Scientist: A tryptophan stands out among the helices at this site on a MazG-like family protein from Carboxydocella. The binder is a nanobody, numbered sequentially along its chain rather than by an antibody scheme.

The target sequence is MNKEDLLNETMASLAEYLPKLIAGCQKIAEQFHTADEASAMQLLPAAIEGLEWVITAVSELQKFGLLTEIDPSKLTMHFSELESALANRDYILLGDLLEYEIVPVLEEWLDN

The starting nanobody is QVQLQESGGGLVQPGGSLRLSCAASGRTISNSAMSWFRQAPGKEREFVAVATSITGSTFYADSVQGRFTVSRDDAKNTVYLQMNSLKPEDTAVYYCAIPNPEGPDFADYYWGQGTQVTVSA

Predicted complex (target, then binder):
Amino acid sequence: MNKEDLLNETMASLAEYLPKLIAGCQKIAEQFHTADEASAMQLLPAAIEGLEWVITAVSELQKFGLLTEIDPSKLTMHFSELESALANRDYILLGDLLEYEIVPVLEEWLDN
Amino acid sequence: QVQLQESGGGLVQPGGSLRLSCAASGRTISNSAMSWFRQAPGKEREFVAVATSITGSTFYADSVQGRFTVSRDDAKNTVYLQMNSLKPEDTAVYYCAIPNPEGPDFADYYWGQGTQVTVSA
């Protein structure tokens, strides 16, 4: 697969995945906020892995001059707080981080 | 395409330790978070730990927090799970996984074959 094909496939995968990840994060946040912690915890690892995948995809595309208006650090800056909130079993904070810090960043990325 | 191979499982006494390895091959592995799940007989597969690549963060299920440590060796494209203070309830088949963003929903994975961990007196 040549470089141009790889870039096009990555852009397409990112565009297809972002709406799914946003909806997943919103669902998890609602589950935490309504005390359905068991359901939220079943899905949270996928959201964490998905977040890292989109950060990786954006970073790779930026190496080739694409998506230069996006700042991946707006998303990566929240990972330590997610980690701490989970370790402390602070499920309300987890939901707040997803809904009010992470989803808005992902929505901004989707619009670009 | 993507291939994941777990190793390091076995029989261990309560309080003992094991170190699992998952070797990965395929282009998506080098840029992905890598995770461990486990499945005990008659139970659903459950999350254990994840090691992120770019941020370096690690996340653990409540049941293993403080006892298990996930780490990566990116040069070998391998993730490890150090399991200390093992309990009979840790008995399960352990799987490594990476996200599959091209799957039908947001929570889809590529899975390894699994390695059996048995903790018994």
């Amino acid at each position: 697969m040549n470089k141009e094909d790889l870039l096009n496939e990555t852009m397409a995968s990112l565009a297809e995945y972002l709406p799914k990840l946003i909806a997943g994060c919103q669902k998890i946040a609602e589950q935490f906020h309504t005390a359905d912690e068991a359901s939220a915890m079943q899905l949270l690892p996928a959201a964490i892995e998905g977040l890292e995948w989109v950060i990786t995809a954006v970073s790779e595309l930026q190496k080739f001059g694409l998506l230069t208006e996006i700042d991946p650090s707006k998303l990566t800056m929240h990972f330590s707080e997610l980690e701490s909130a989970l370790a402390n079993r602070d499920y309300i904070l987890l939901g707040d981080l997803l809904e009010y810090e992470i989803v808005p960043v992902l929505e901004e990325w989707l619009d670009n | 395409q993507v291939q994941l191979q777990e190793s390091g499982g076995g029989l261990v006494q309560p309080g003992g330790s094991l170190r699992l390895s998952c070797a990965a091959s395929g282009r998506t592995i080098s840029n992905s978070a890598m995770s461990w799940f486990r499945q005990a007989p008659g139970k659903e597969r459950e999350f254990v730990a994840v090691a992120t690549s770019i941020t370096g963060s690690t996340f653990y299920a409540d049941s293993v927090q403080g006892r298990f440590t996930v780490s990566r060796d990116d040069a070998k494209n391998t993730v490890y799970l150090q399991m200390n203070s093992l309990k009979p309830e840790d008995t399960a088949v352990y799987y490594c996984a990476i996200p599959n963003p091209e799957g039908p929903d947001f929570a889809d994975y590529y899975w390894g074959q699994g390695t059996q961990v048995t903790v018994s007196a």

Where does it sit?

Colleague: Every structure and outcome here is computed, and none is measured in an assay. The nanobody's CDR3 lies against that tryptophan, Trp53, and neighbouring Tyr17. CDR1 reaches the target's Glu49 and Thr56, while CDR2 stretches from Glu52 to Phe79 and Glu83. Each trial is compared with the parent, the best design so far.

Scientist: What happens with I54N in CDR2, plus P104D and Y109F in CDR3?

Colleague: Predicted affinity decreases. Binder Ile54 lies against the target's Glu52, Ile55 and Thr56. Asparagine hydrogen-bonds to Thr56 but gives up the Ile55 contact and a backbone bond to Glu52. Binder Phe109, lacking a hydroxyl, cannot bond to target Ala46. Either loss could matter, and the set is dropped.

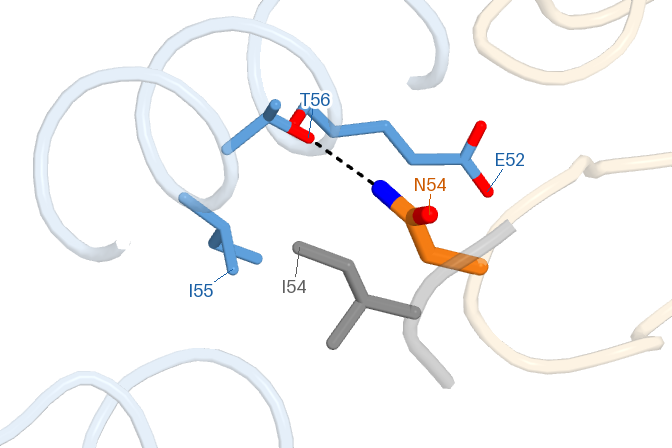
I54N near target Glu52, Ile55 and Thr56, with the old side chain gray, the new one orange and target residues blue. Each close-up shows one of several predicted models, with close polar atoms joined by dashes; the text goes by what most predictions agree on, which may be fewer bonds.

Scientist: And G103P, in CDR3?

Colleague: Predicted affinity holds steady, so the parent stays. Glycine's backbone hydrogen bond to target Lys20 gives way to proline resting on Tyr17 and Trp53, plausibly an even trade.

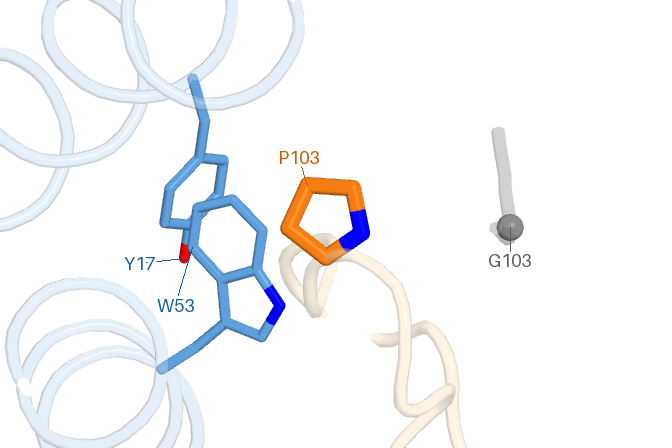
G103P beside target Tyr17 and Trp53, with the old binder laid onto the new pose.

Scientist: What about N31T in CDR1, with S53V and T58K in CDR2?

Colleague: Together they leave predicted affinity about level and are not kept. Binder positions 31 and 58 lose hydrogen bonds to target Thr56 and Glu83, apparently at little net cost. Val53 retains the bond to target Glu52, which comes from the backbone.

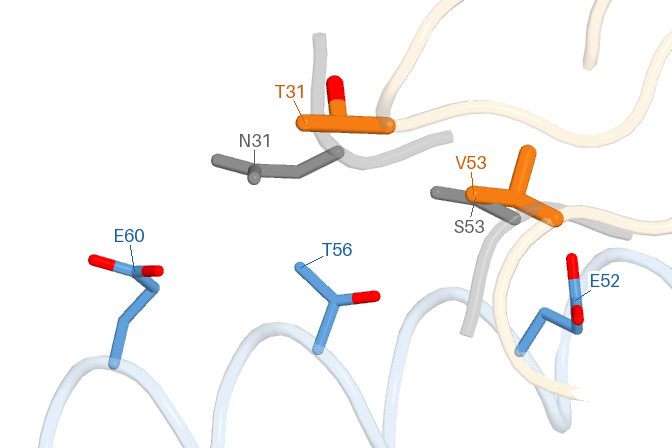
N31T and S53V with target Glu52, Thr56 and Glu60.

Scientist: Suppose two arginines go in, N31R and F59R.

Colleague: The pair is predicted to destabilize the complex and is discarded. Phe59 in CDR2 nestles among the target's Ile48, Phe79, Leu82, Glu83 and Leu86, whereas arginine holds only Leu86. A charge probably suits that largely hydrophobic patch poorly, but binder Arg31 also loses its grip on target Thr56 and the pose shifts, so the cause is uncertain.

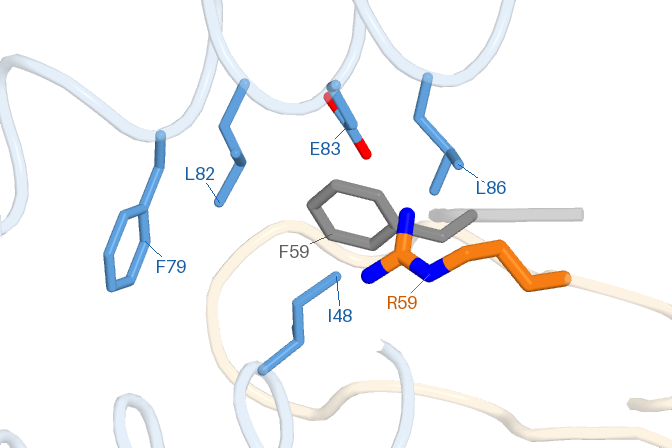
F59R with target Ile48, Phe79, Leu82, Glu83 and Leu86.

Scientist: Does R27I in CDR1 make a difference?

Colleague: Predicted affinity is essentially unchanged, and arginine stays. Neither side chain makes lasting contact with the target.

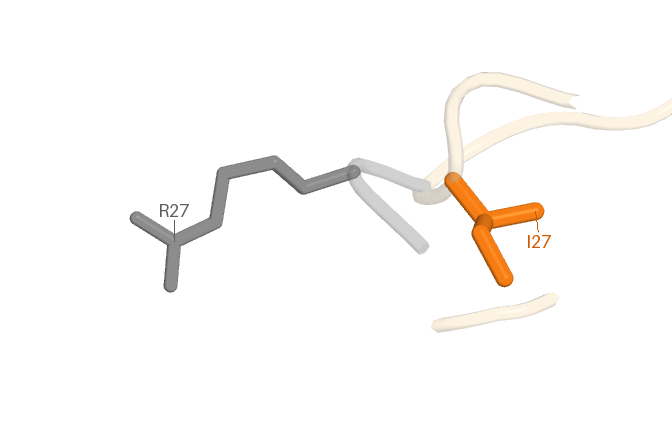
R27I, with the old binder laid onto the new pose and no target residue close enough to draw.

Scientist: How do S32Y in CDR1 and I54V in CDR2 fare?

Colleague: Predicted affinity increases, and both enter the parent. Binder Ser32 has no steady partner, while tyrosine reaches target Trp53. The shorter Val54 lets go of target Ile55 and Thr56 but keeps its backbone bond to Glu52. The new aromatic contact is a plausible source of the gain, though neither change is tried alone.

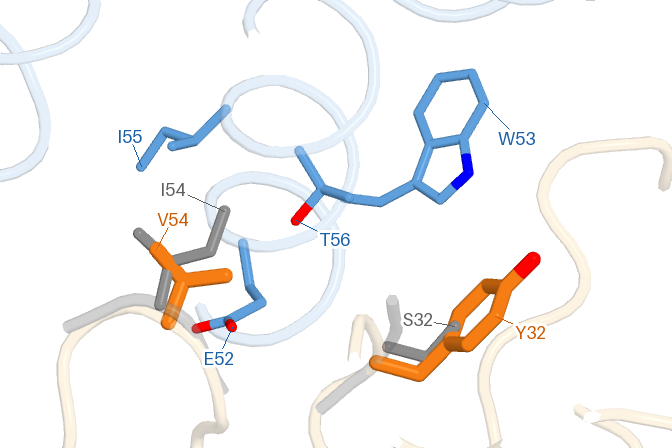
S32Y and I54V with target Glu52, Trp53, Ile55 and Thr56.

Scientist: What of V50F and V54N in CDR2, with P101F in CDR3?

Colleague: These are predicted to destabilize the complex, so none is kept. Both rings touch more of the target, Phe50 adding Ile48 and Glu49, and Phe101 adding Tyr17, Glu49 and Gly50. Yet the pose shifts, binder Asn54 loses the backbone bond to target Glu52, and binder Ser35 loses its bond to target Glu49. The extra bulk may be displacing the nanobody.

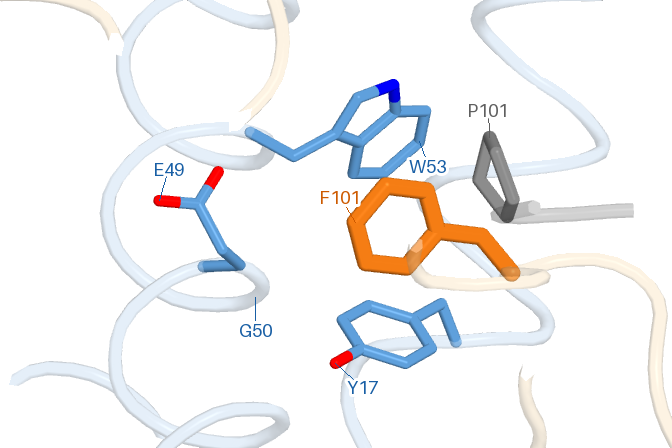
P101F with target Tyr17, Glu49, Gly50 and Trp53.

Scientist: And P104D by itself?

Colleague: There is no real change in predicted affinity, so proline remains. Both residues only graze target Lys20, and no salt bridge forms. This suggests that the decline in the first trial comes from the other changes.

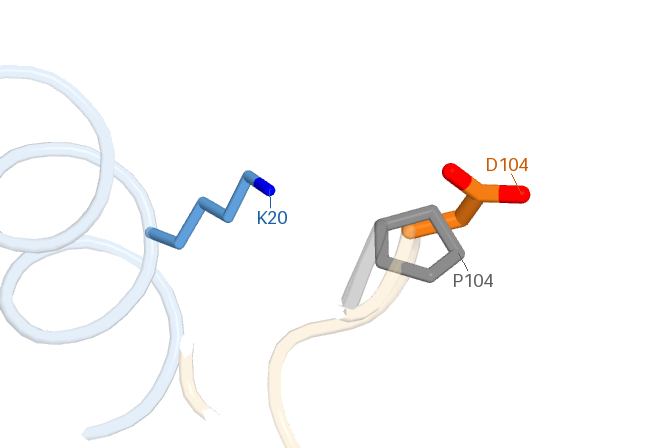
P104D beside target Lys20.

Scientist: What does F59W do?

Colleague: It decreases predicted affinity and is set aside. The binder's tryptophan keeps target Ile48 and Leu86, but contacts Leu44 and Pro45 instead of Phe79, Leu82 and Glu83. The larger ring seemingly cannot sit where phenylalanine does.

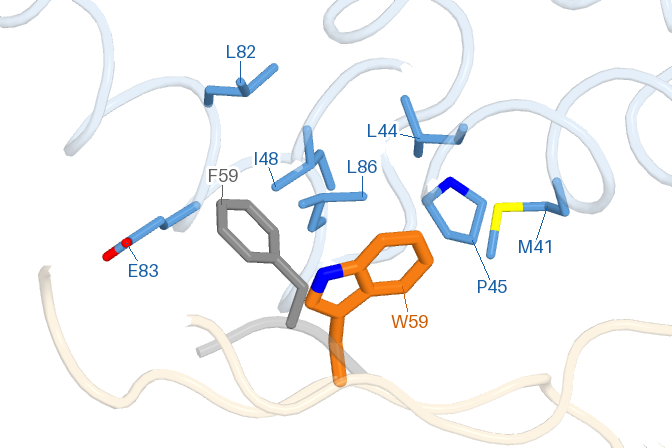
F59W with target Leu44, Pro45, Ile48, Leu82, Glu83 and Leu86.

Scientist: Take T52R in CDR2 together with P99E in CDR3.

Colleague: Predicted affinity decreases sharply, and the parent stands. Binder Arg52 gains a salt bridge to target Glu83 but loses threonine's contact with Phe79, and binder Phe59 slips off Phe79 and Leu82. Binder Glu99 makes new hydrogen bonds but puts its negative charge beside target Glu49. Disturbed packing and repulsion may both contribute.

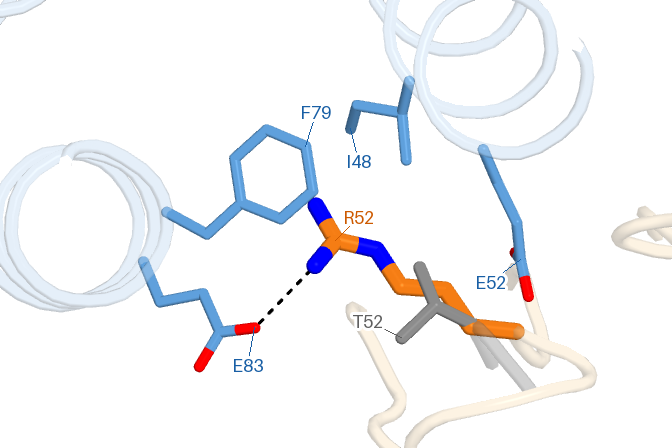
T52R with target Ile48, Glu52, Phe79 and Glu83.

Scientist: How about F59I, with D105A and F106I in CDR3?

Colleague: They are predicted to destabilize the complex severely and are dropped. Binder Phe106 spans the target's Lys20, Leu21, Gly24, Ile28, Ala46 and Ala47, while isoleucine reaches only Ala46. Binder Ile59 retains just Ile48 and Leu86, and position 105 has no steady contact either way. Losing both rings probably underfills two hydrophobic patches, though their shares cannot be separated.

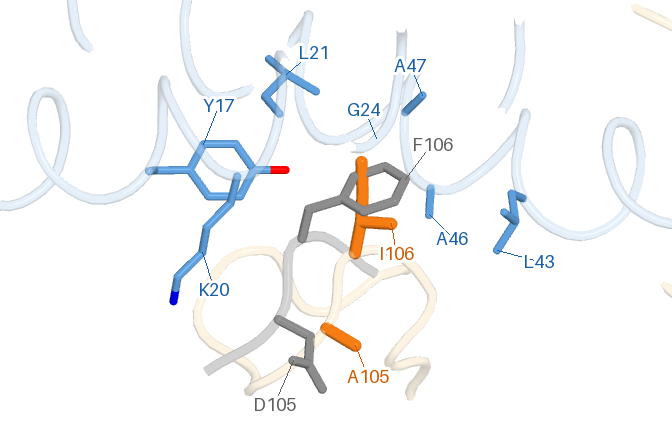
F106I and D105A with target Tyr17, Lys20, Leu21, Gly24, Ala46 and Ala47.

Scientist: What comes of S57R in CDR2?

Colleague: This change is predicted to stabilize the complex and is carried forward. In the parent, serine hydrogen-bonds to target Glu83. Arginine makes a salt bridge there and lies along Phe79, Ser80 and Glu83, while binder Thr58 gains a backbone bond to Glu83. Both reach and charge could help.

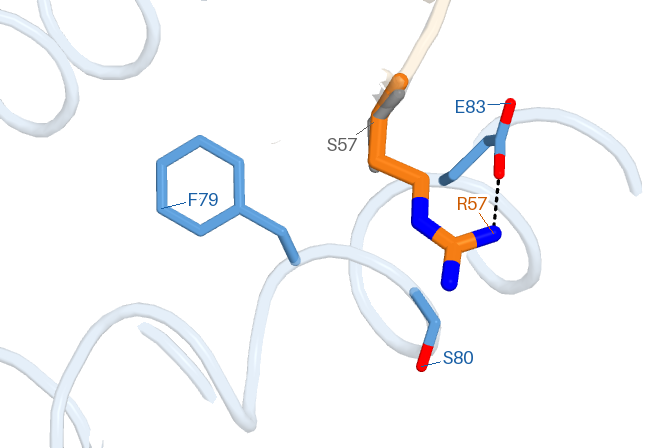
S57R with target Phe79, Ser80 and Glu83.

Scientist: And S53A, in the same loop?

Colleague: Predicted affinity hardly moves, and serine stays. Alanine makes the same backbone bond to target Glu52, so the hydroxyl appears dispensable.

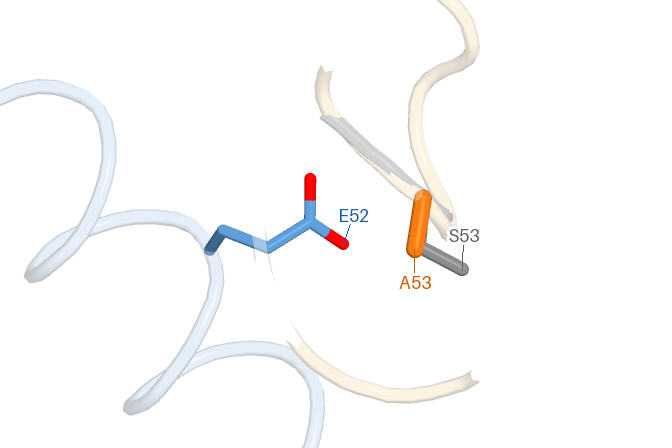
S53A beside target Glu52.

Scientist: What about S53R?

Colleague: A large decrease in predicted affinity rules it out. The backbone bond to target Glu52 survives, but arginine adds no salt bridge. Elsewhere, the binder's Val50, Thr52 and Thr58 lose their respective contacts with target Pro45, Phe79 and Glu83.

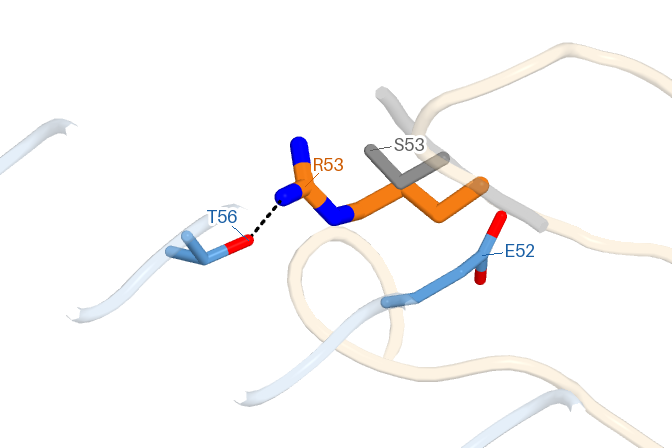
S53R with target Glu52 and Thr56.

Scientist: And S53W?

Colleague: It is predicted to destabilize the complex strongly and is also discarded. Again the Glu52 bond persists while binder Val50 leaves target Pro45 and binder Thr58 loses Glu83. With serine, alanine and, in combination, valine tolerated, I infer that a bulky side chain here unsettles CDR2.

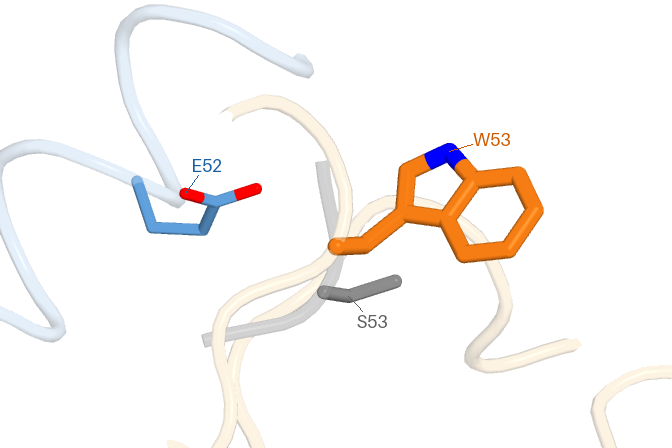
S53W beside target Glu52.

Scientist: How does P99L in CDR3 turn out?

Colleague: Predicted affinity increases, making this the parent. Leucine keeps proline's contact with target Glu49 and adds a backbone hydrogen bond, plausibly because it has the amide hydrogen proline lacks. The earlier glutamate makes that bond too, but brings a like charge. Binder Ala33 also gains a backbone bond to target Glu52, although binder Tyr109 loses a bond to Glu49.

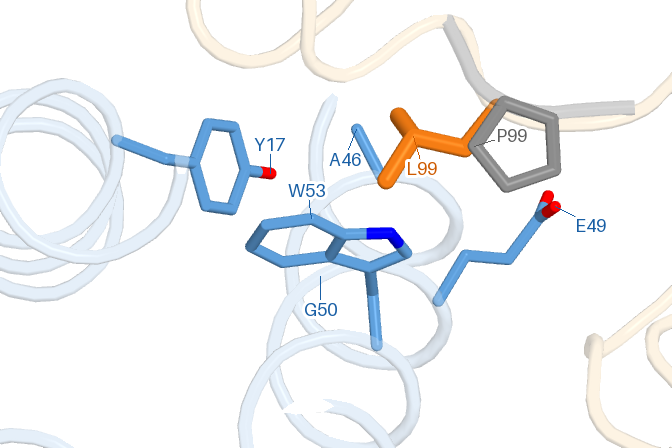
P99L with target Tyr17, Ala46, Glu49, Gly50 and Trp53.

Scientist: What follows from T52I in CDR2 and I98P in CDR3?

Colleague: Predicted affinity decreases steeply, so neither is kept. Binder Ile52 trades target Phe79 for Ile48, as arginine does, and the backbone bonds from binder Ala33 and Thr58 disappear. Binder Ile98 only brushes target Glu49, but proline could distort the base of the loop, so either change may be responsible.

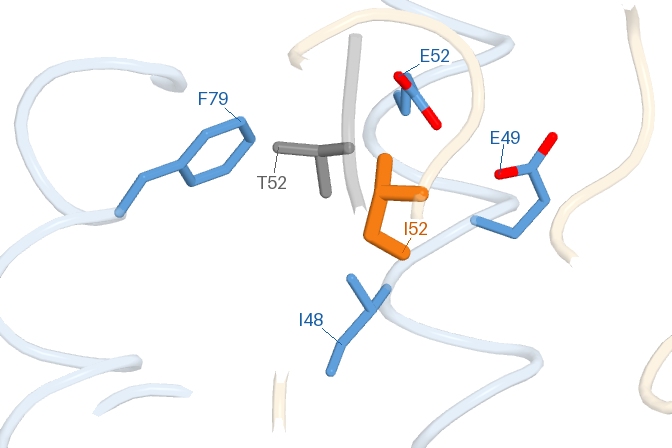
T52I with target Ile48, Glu49, Glu52 and Phe79.

Scientist: And M34I in CDR1, with R57Y and Y109F?

Colleague: The three are predicted to stabilize the complex and are kept. Binder Tyr57 covers target Phe79, Ser80 and Glu83 without arginine's salt bridge, suggesting that coverage can serve without charge. Binder Phe109 loses the bond to target Ala46 but rests on Ala46 and Glu49. Binder Ile34, like methionine, scarcely meets the target, while Ser35 gains a backbone bond to target Glu49 and Leu99 reaches Trp53. No single change can be credited, and Y109F also appears in the unfavorable first trial.

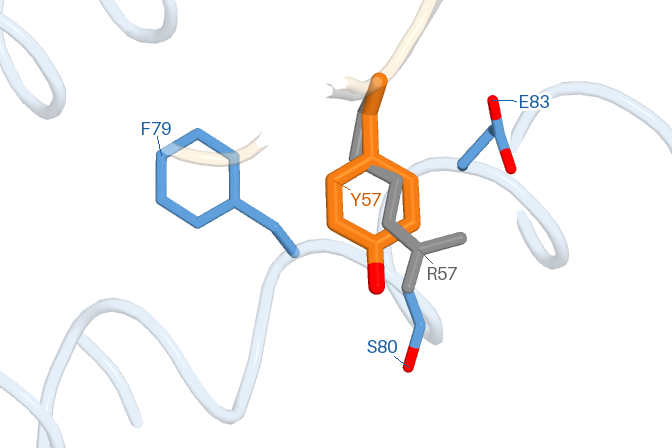
R57Y with target Phe79, Ser80 and Glu83.

Scientist: Which design is best overall?

Colleague: That last one, which differs from the start by S32Y, M34I, I54V, S57Y, P99L and Y109F. Its predicted affinity is far higher, and its interface is modelled with confidence.

Its sequence is QVQLQESGGGLVQPGGSLRLSCAASGRTISNYAISWFRQAPGKEREFVAVATSVTGYTFYADSVQGRFTVSRDDAKNTVYLQMNSLKPEDTAVYYCAILNPEGPDFADFYWGQGTQVTVSA

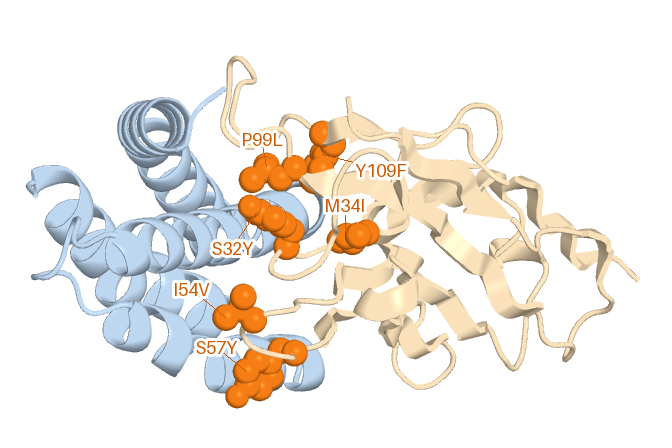
The final complex, with the target pale blue, the binder pale orange and side chains that differ from the start as orange spheres.

Scientist: So what does this target want from a binder?

Colleague: The predictions favor phenylalanine at binder position 59, against the target patch around Ile48, Leu82 and Leu86. They appear to favor another at 106, against Leu21, Ile28 and Ala47, though it is replaced only in combination. Between those patches, target Glu49 and Glu52 take backbone hydrogen bonds from all three loops, with leucine preferred to proline at 99. The best design also sets Tyr32 against target Trp53 and a large side chain at 57 along Phe79 and Glu83, where arginine and tyrosine both serve. Binder Asp62 forms a salt bridge with target Arg89, but is never varied.

The clearest things to avoid are bulk at binder position 53 and tryptophan at 59. On weaker evidence from combined changes, the predictions favor keeping threonine at 52, avoiding asparagine at 54, and keeping acidic side chains away from target Glu49.